The target is a bacterial PqqD family protein, possibly a single domain of it: MKFKSSFELRDVCGEHVLLATGIENINFSSLINLNETAADIYKNFVEKEFELSDVVDFVEKNYEGADHAKIVEDITALFEKFRESGVVES

The starting binder is an antibody Fv, with heavy and light variable domains: VH: EVQLVQSGPEVKKPGASIKVSCRASGYTSTSLAITWVRQAPGQGLEWMGWINPNSGNTNSAQKFQGRVTMTTDTSTSTAYMEVRSLRSDDTAVYYCARYVLDEEKNELKLYWGQGTLVTVSS VL: DIVMTQSPLSLPVTLGQPASISCRSSRGFLFGDDYYVVNWFQQRPGQSPRRLIHNTKYRDSGVPDRFSGSGSRTDFTLKISRVEAEDVGVYYCMQNEFGVWTFGQGTKVEIK

Folding the sequences together gives this model.
């Protein structure tokens, strides 16, 4: 799976905002607020091809003490929302 | 400076429709979503939905789906929100709100219109 | 769907004293404490709402230092360190995860 190249992540006074940079992004709001973890995931995996398991490994490596089952649940929910918003390639 | 100016107050009968306008003036470097919020007299704020002015795509709260239409006219920098089949409990002040990215200050500001009172009465 | 519940709903205060408003979400946000999409708004009598705090703790430009936000998981707080006469109004918490806004019921702050 891969993030679409038609977005730009902006860090604006404590807000992490994905902005659509092209006309092709007609199926969602023109901005998406991300928390710090979601922004870190985007930054690490933009420009790459990856699987959800790669994202799980990244989060577990960088966020100690987290429950594996909860991390998988949250990443699954995050990427469902990314797909609904048109941020990832189908 | 960005300013959102809304259409004036209106009185409507049940079953009619209302179309509220929201015109942006000033700085408009990025076309971010226009959001609509209403507030019944003496009550709290209620989100209605947003429209992306580039795509025309909308998202509405479930309560309003089927009754609310949001549109934009980019040539006049104006957003519109229409509520059909008005009921007395649609009496409220209707606000538009818009994010504006200030690239010089690196700030995401949120501007509000002055509000439009819509009264629905027999 | 998520519900944002404020407490108290009415808050009489004495000028110069601190005030504190709580907001609880009905469920956690993504990744627990690391996911902050909670905002605070002020609505003075007869005026449009104004955002004071975004992402739990960051003051918007032009907001006085006496306003601060905090919270984690499902519990969030707005504090006014020393209430001034101009702080009278209704305060709302709001979540905006992926562009869907949910407001709390509001807390009316008034001078005793």
């Amino acid at each position: 799976m891969k993030f679409k190249s038609s977005f730009e992540l902006r860090d604006v006074c404590g807000e992490h905002v994905l902005l659509a940079t092209g006309i092709e992004n007609i199926n969602f709001s023109s901005l998406i607020n991300l928390n710090e973890t979601a922004a870190d995931i985007y930054k690490n995996f933009v420009e790459k091809e990856f699987e959800l398991s790669d994202v799980v490994d990244f989060v577990e490596k960088n966020y100690e003490g987290a429950d594996h089952a909860k991390i998988v649940e949250d990443i699954t929910a995050l990427f469902e929302k990314f797909r609904e918003s048109g941020v990832v390639e189908s | 400076e960005v300013q959102l100016v809304q259409s004036g107050p209106e009185v409507k009968k049940p079953g009619a429709s209302i179309k509220v306008s929201c015109r942006a003036s000033g700085y408009t470097s990025t076309s971010l979503a226009i959001t609509w919020v209403r507030q019944a007299p003496g009550q709290g704020l209620e989100w209605m939905g947003w429209i992306n002015p580039n795509s025309g795509n909308t998202n509405s709260a479930q309560k309003f789906q089927g009754r609310v239409t949001m549109t934009t006219d980019t040539s006049t920098s104006t957003a519109y929100m229409e509520v059909r089949s008005l009921r007395s409990d649609d009496t409220a002040v209707y606000y538009c709100a818009r994010y504006v990215l200030d690239e010089e200050k690196n700030e995401l500001k949120l501007y509000w219109g002055q509000g439009t009172l819509v009264t629905v009465s027999s | 769907d998520i519900v944002m519940t404020q407490s108290p709903l009415s808050l009489p205060v004495t000028l110069g004293q601190p005030a504190s408003i709580s907001c609880r979400s009905s469920r956690g946000f993504l990744f627990g404490d690391d996911y902050y999409v909670v905002n605070w708004f002020q609505q003075r009598p007869g005026q449009s709402p104004r955002r004071l705090i975004h992402n739990t703790k960051y003051r918007d430009s032009g907001v006085p230092d006496r306003f601060s936000g905090s919270g984690s998981r499902t519990d969030f707080t707005l504090k006014i360190s020393r209430v001034e006469a101009e702080d009278v109004g209704v305060y709302y918490c709001m979540q905006n995860e992926f562009g869907v806004w949910t407001f709390g019921q509001g807390t009316k702050v008034e001078i005793k």

The light chain meets a largely hydrophobic, helical patch of the target that includes Ile41, Leu78 and Phe82, as well as a turn at Cys13 and Gly14. The heavy chain lies against the target's Val12 and a loop bearing Ser29 and Leu31. Numbering runs sequentially along each chain, not by an antibody scheme. All structures and outcomes here are computed predictions, with no binding measurements behind them. Each mutant is compared with the baseline, the best design up to that point.

Light F98I is computed to be unfavorable. The original CDR-L3 phenylalanine rests among the target's Ile32, Leu34, Leu78, Lys81 and Phe82, whereas the mutant cannot be placed reliably. Isoleucine is also hydrophobic, but probably lacks the reach and flat face to fill this pocket.

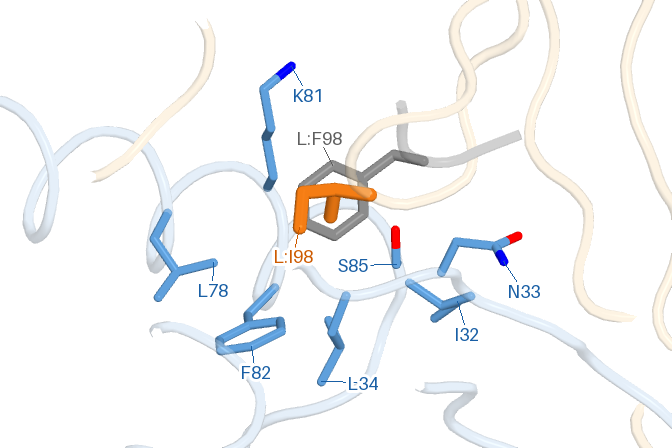
Light F98I near the target's Ile32, Leu78 and Phe82, with the old side chain gray, the new one orange and target residues blue. Only one of the repeated predictions is pictured each time, with dashes for its possible hydrogen bonds; only those that persist from model to model count as bonds in the text.

With heavy N57G, predicted affinity rises. The asparagine has no lasting contact, and the glycine merely grazes the target's Ile26. Nearby, however, heavy Trp50 gains the target's Asn27 and heavy Ser55 hydrogen-bonds to its Asn25 backbone, although light Arg51 loses a salt bridge to its Glu15. Glycine may let CDR-H2 settle closer, and this mutant becomes the baseline.

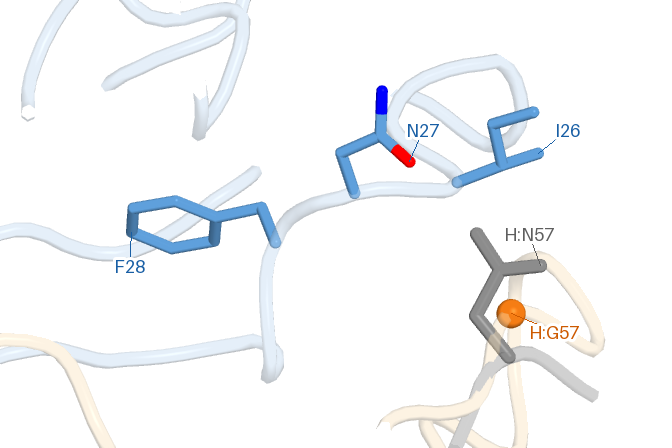
Heavy N57G beside the target's Ile26, Asn27 and Phe28.

Heavy L101Y sends predicted affinity sharply down. The leucine touches the target's Val12, while tyrosine leaves no dependable model of the complex. A long, rigid ring may not fit against this strand.

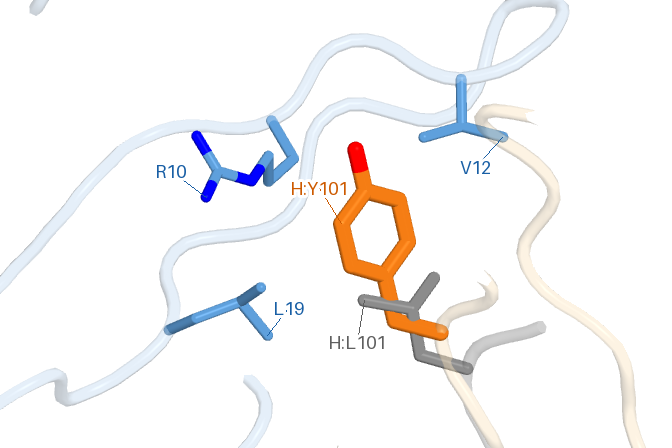
Heavy L101Y with the target's Arg10, Val12 and Leu19.

Heavy S55G/Y99L/N106L is computed to be strongly unfavorable. Heavy position 55 gives up its hydrogen bond to the target's Asn25, and the three new residues only skim the target's Ile26, Leu31 and Val12, respectively. Heavy Trp50 also loses the target's Asn27 and Phe28. Several contacts loosen together, so no single swap can be blamed.

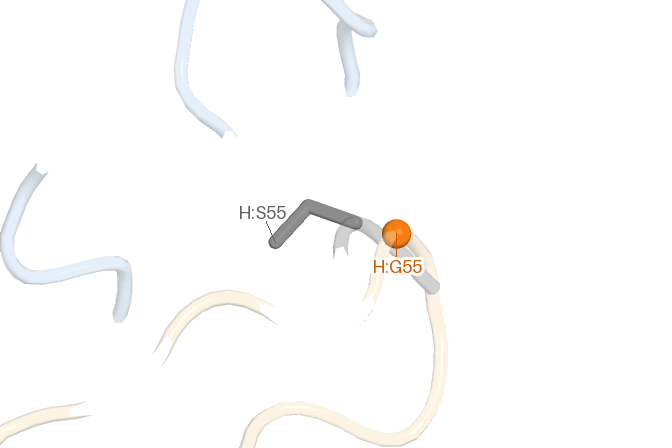
Heavy S55G, with the old binder overlaid on the new pose and no target residue near enough to draw.

Predicted affinity falls steeply for heavy N106F. The asparagine sits against the target's Val12, but the mutant has no trustworthy binding arrangement. A hydrophobic neighbor does not guarantee room for a ring.

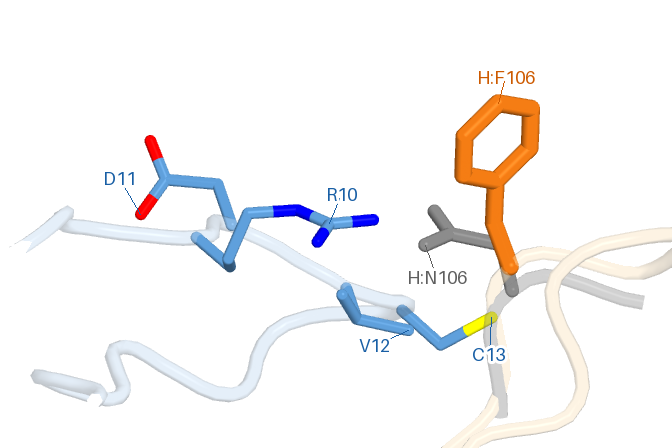
Heavy N106F near the target's Arg10, Asp11, Val12 and Cys13.

Combining heavy G57V/N106W with light N55S is computed to be very unfavorable. In the baseline these positions meet the target's Ile26, Val12 and Gly14 backbone, respectively, and in the mutant the pose is too uncertain to read. Trouble with a ring at heavy 106 would match the previous result, though the other swaps could contribute.

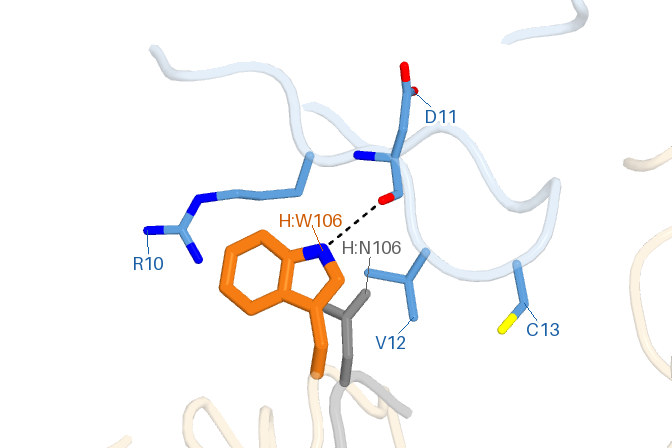
Heavy N106W near the target's Arg10, Asp11, Val12 and Cys13.

Heavy L108F brings a large fall in predicted affinity. The leucine contacts the target's Leu31, while phenylalanine instead reaches its Arg10, Val12, Glu15 and Val17. Meanwhile heavy Ala33 and Asn52 lose the target's Ser29, and heavy Trp50 loses its Asn27. The ring seems to win local contacts by shifting the heavy chain away from that loop.

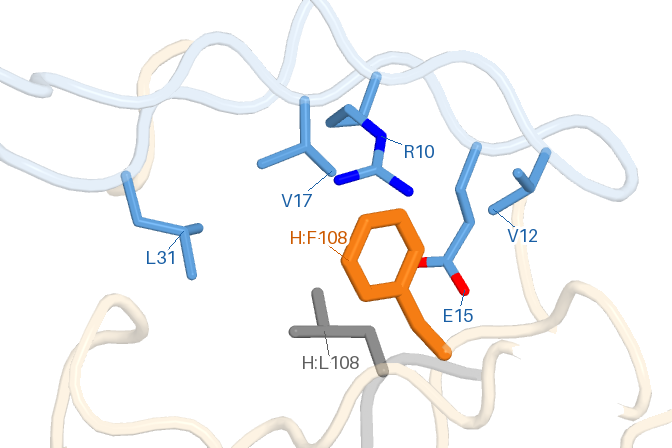
Heavy L108F among the target's Arg10, Val12, Glu15, Val17 and Leu31.

For heavy Y99A, predicted affinity falls a long way. The tyrosine lies against the target's Leu31, and with alanine no convincing complex emerges. A methyl group presumably cannot cover the leucine or support CDR-H3 as the ring does.

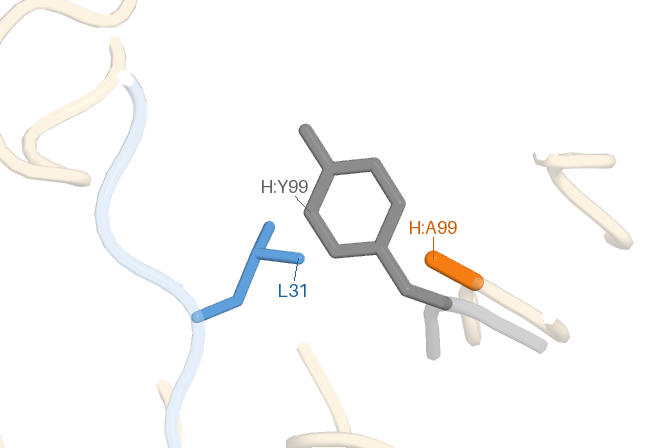
Heavy Y99A beside the target's Leu31.

Heavy S31D/A33V together with light F29Y is computed to be unfavorable. Heavy position 31 makes no stable contact either way, and light Tyr29 only brushes the target's Asp74. Heavy Val33 still touches the target's Ser29 but lacks alanine's backbone hydrogen bond to its Ser30, and heavy Trp50 and Ser55 lose contacts too. These losses may outweigh the gains in CDR-L1, though the swaps cannot be judged separately.

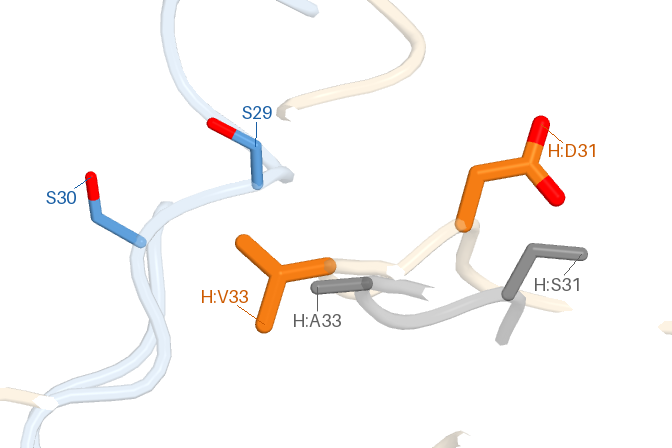
Heavy A33V and S31D near the target's Ser29 and Ser30.

Light F29R is computed to be favorable. The phenylalanine has no persistent partner, whereas arginine lies against the target's Asp74. A positive charge suits that acidic neighbor, although no salt bridge is modelled. The benefit may be partly indirect: light Leu30 gains a backbone hydrogen bond to the same aspartate, and heavy Asn52 trades the target's Ser29 for a hydrogen bond to its Glu24. The arginine is carried forward.

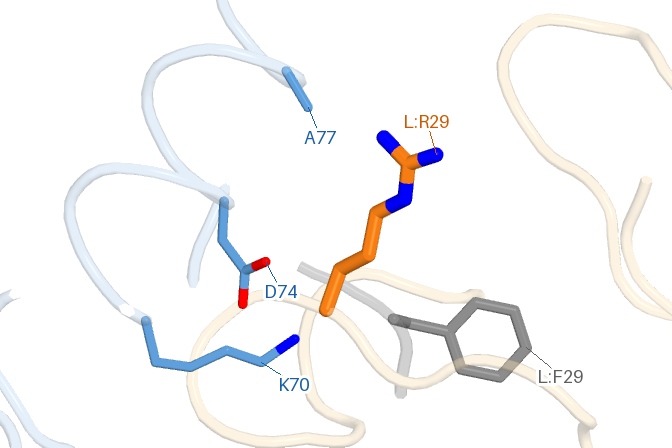
Light F29R near the target's Lys70, Asp74 and Ala77, with the old binder overlaid on the new pose.

Light F31Y/Y35F/N96D raises predicted affinity. Light position 31 withdraws from the target's Val59, Tyr63 and Ile71, keeping Ala66. Light position 35 extends from the target's Ala38 and Leu78 to its Thr37, Ile41, Asp74 and Ile75 as well, plausibly because a ring without a hydroxyl is easier to bury. Light Asp96 turns a glancing contact with the target's Asn33 into a hydrogen bond. The credit belongs to the set, and all three swaps enter the baseline.

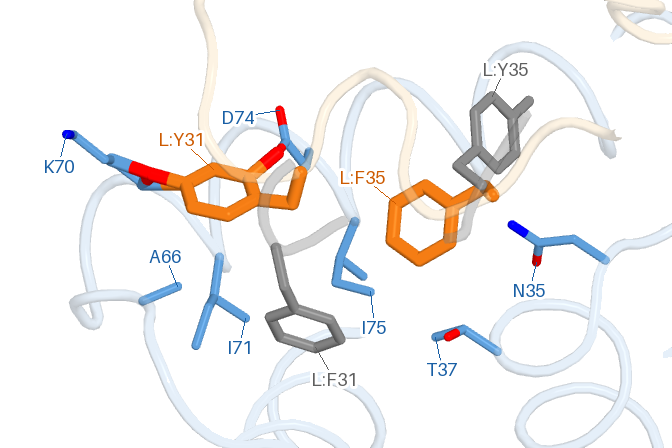
Light Y35F and F31Y with the target's Thr37, Ala66, Asp74 and Ile75.

Predicted affinity drops sharply with light F98Q. Glutamine keeps the target's Ile32 and Lys81 but loses its Leu34, Leu78 and Phe82, along with a backbone hydrogen bond to its Ser29. Taken with the isoleucine result, this suggests that the pocket needs a side chain both large and nonpolar.

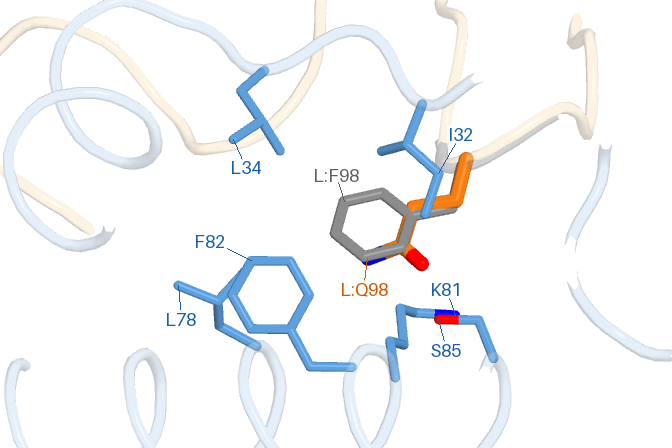
Light F98Q among the target's Ile32, Leu34, Leu78, Lys81 and Phe82.

Heavy L32I/L108Y plus light D96G is computed to be highly unfavorable. The two leucines flank the target's Leu31 and the aspartate hydrogen-bonds to its Asn33, but the mutant yields no reliable pose. The ring at heavy 108 is a suspect, given the phenylalanine result, though it is not isolated here.

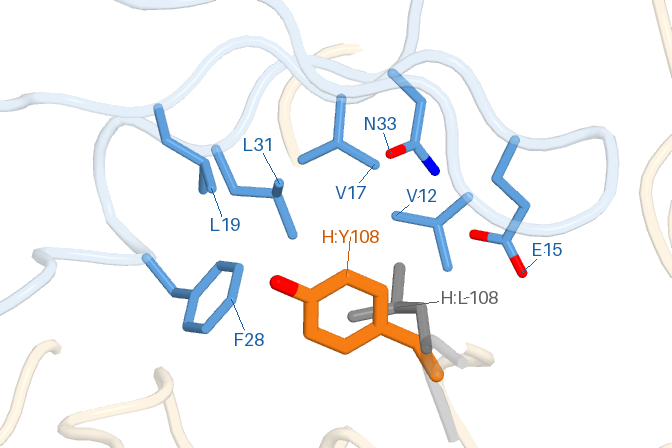
Heavy L108Y near the target's Val12, Glu15, Val17 and Leu31.

Light Y58W leaves predicted affinity essentially unchanged. Tyrosine touches the target's Gly14, and tryptophan adds its Cys13. Either ring appears adequate against this turn, and the baseline keeps tyrosine.

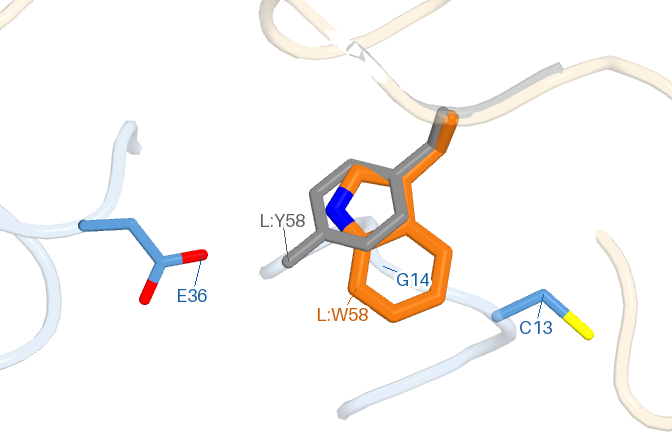
Light Y58W beside the target's Cys13, Gly14 and Glu36.

Under light R29F/Y31F/F35Y, which restores the starting CDR-L1, predicted affinity falls. Light Phe29 contacts the target's Asp74, which the arginine by now only grazes, and light Phe31 spreads onto its Thr37, Val59 and Tyr63. Light Tyr35, however, retains just the target's Leu78 from the helical patch, while gaining a backbone hydrogen bond to its Asn35. Poorer filling of the patch is a plausible cause.

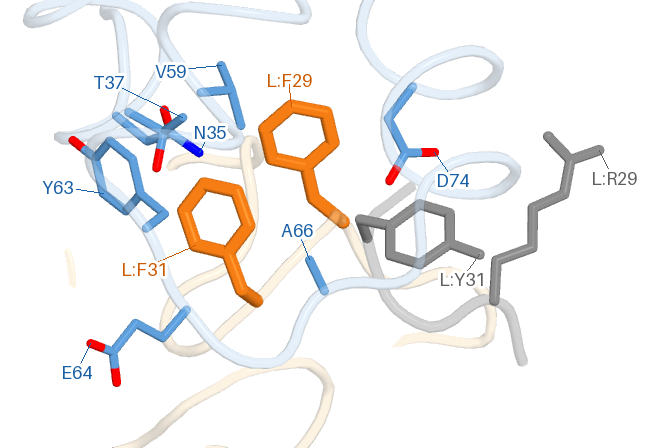
Light Y31F and R29F with the target's Thr37, Val59, Tyr63, Ala66 and Asp74, the old binder overlaid on the new pose.

Light R29F/F35Y/Y58N is computed to be heavily unfavorable. Light Tyr35 leaves the helical patch and scarcely reaches the target's Asn35, while light Phe29 moves onto its Asn35, Ala38 and Leu78. Light Asn58 makes only faint contact with the target's Cys13 and Gly14, and heavy Asn52 and Asn54 lose their hydrogen bonds to its Glu24. The changes are widespread, and the loss cannot be assigned to one swap.

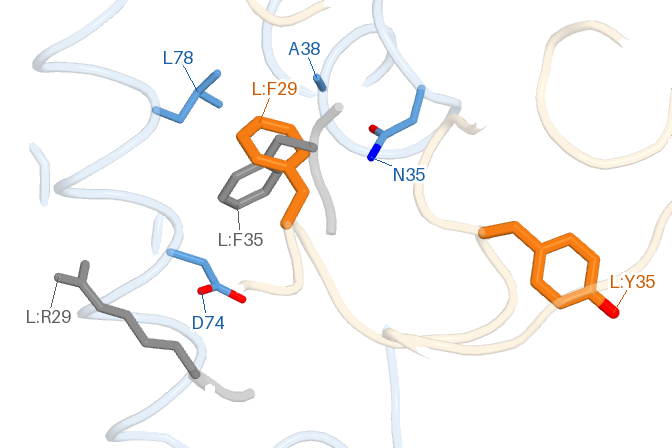
Light F35Y and R29F near the target's Asn35, Ala38, Asp74 and Leu78, with the old binder overlaid on the new pose.

The best design overall carries heavy N57G and light F29R/F31Y/Y35F/N96D, with a confidently modelled interface and predicted affinity far above the start: VH: EVQLVQSGPEVKKPGASIKVSCRASGYTSTSLAITWVRQAPGQGLEWMGWINPNSGGTNSAQKFQGRVTMTTDTSTSTAYMEVRSLRSDDTAVYYCARYVLDEEKNELKLYWGQGTLVTVSS VL: DIVMTQSPLSLPVTLGQPASISCRSSRGRLYGDDFYVVNWFQQRPGQSPRRLIHNTKYRDSGVPDRFSGSGSRTDFTLKISRVEAEDVGVYYCMQDEFGVWTFGQGTKVEIK

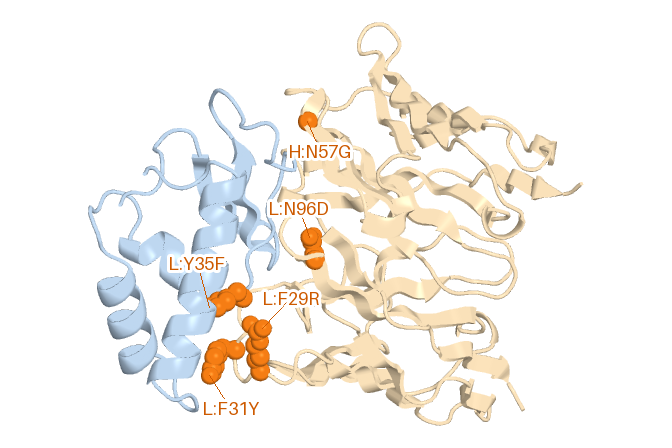
The whole final complex, with the target pale blue, the binder pale orange and side chains that differ from the start as orange spheres.

Against this target, the predictions favor phenylalanines on either side of its Leu78. Light Phe98 fills the pocket toward the target's Ile32, Leu34 and Phe82, where isoleucine and glutamine both do worse. Light Phe35 covers the target's Ala38, Ile41 and Ile75, although its support comes only from combined swaps, as does that for light Tyr31 and Asp96.

Around this core, the models prefer arginine at light 29 near the target's Asp74 and glycine at heavy 57, and they accept tyrosine or tryptophan at light 58. Polar contacts complete the interface: heavy Asn52 and Asn54 with the target's Glu24, light Asp96 with its Asn33, and light Arg51 and Glu97 with its Glu15 and Lys81, respectively.

In CDR-H3, the predictions favor keeping heavy Tyr99 against the target's Leu31 and the moderate bulk of heavy Leu101, Asn106 and Leu108 near its Val12 and Glu15. They argue against rings at those three positions, and against extra local contacts that cost the heavy chain its hold on the target's loop from Glu24 to Leu31.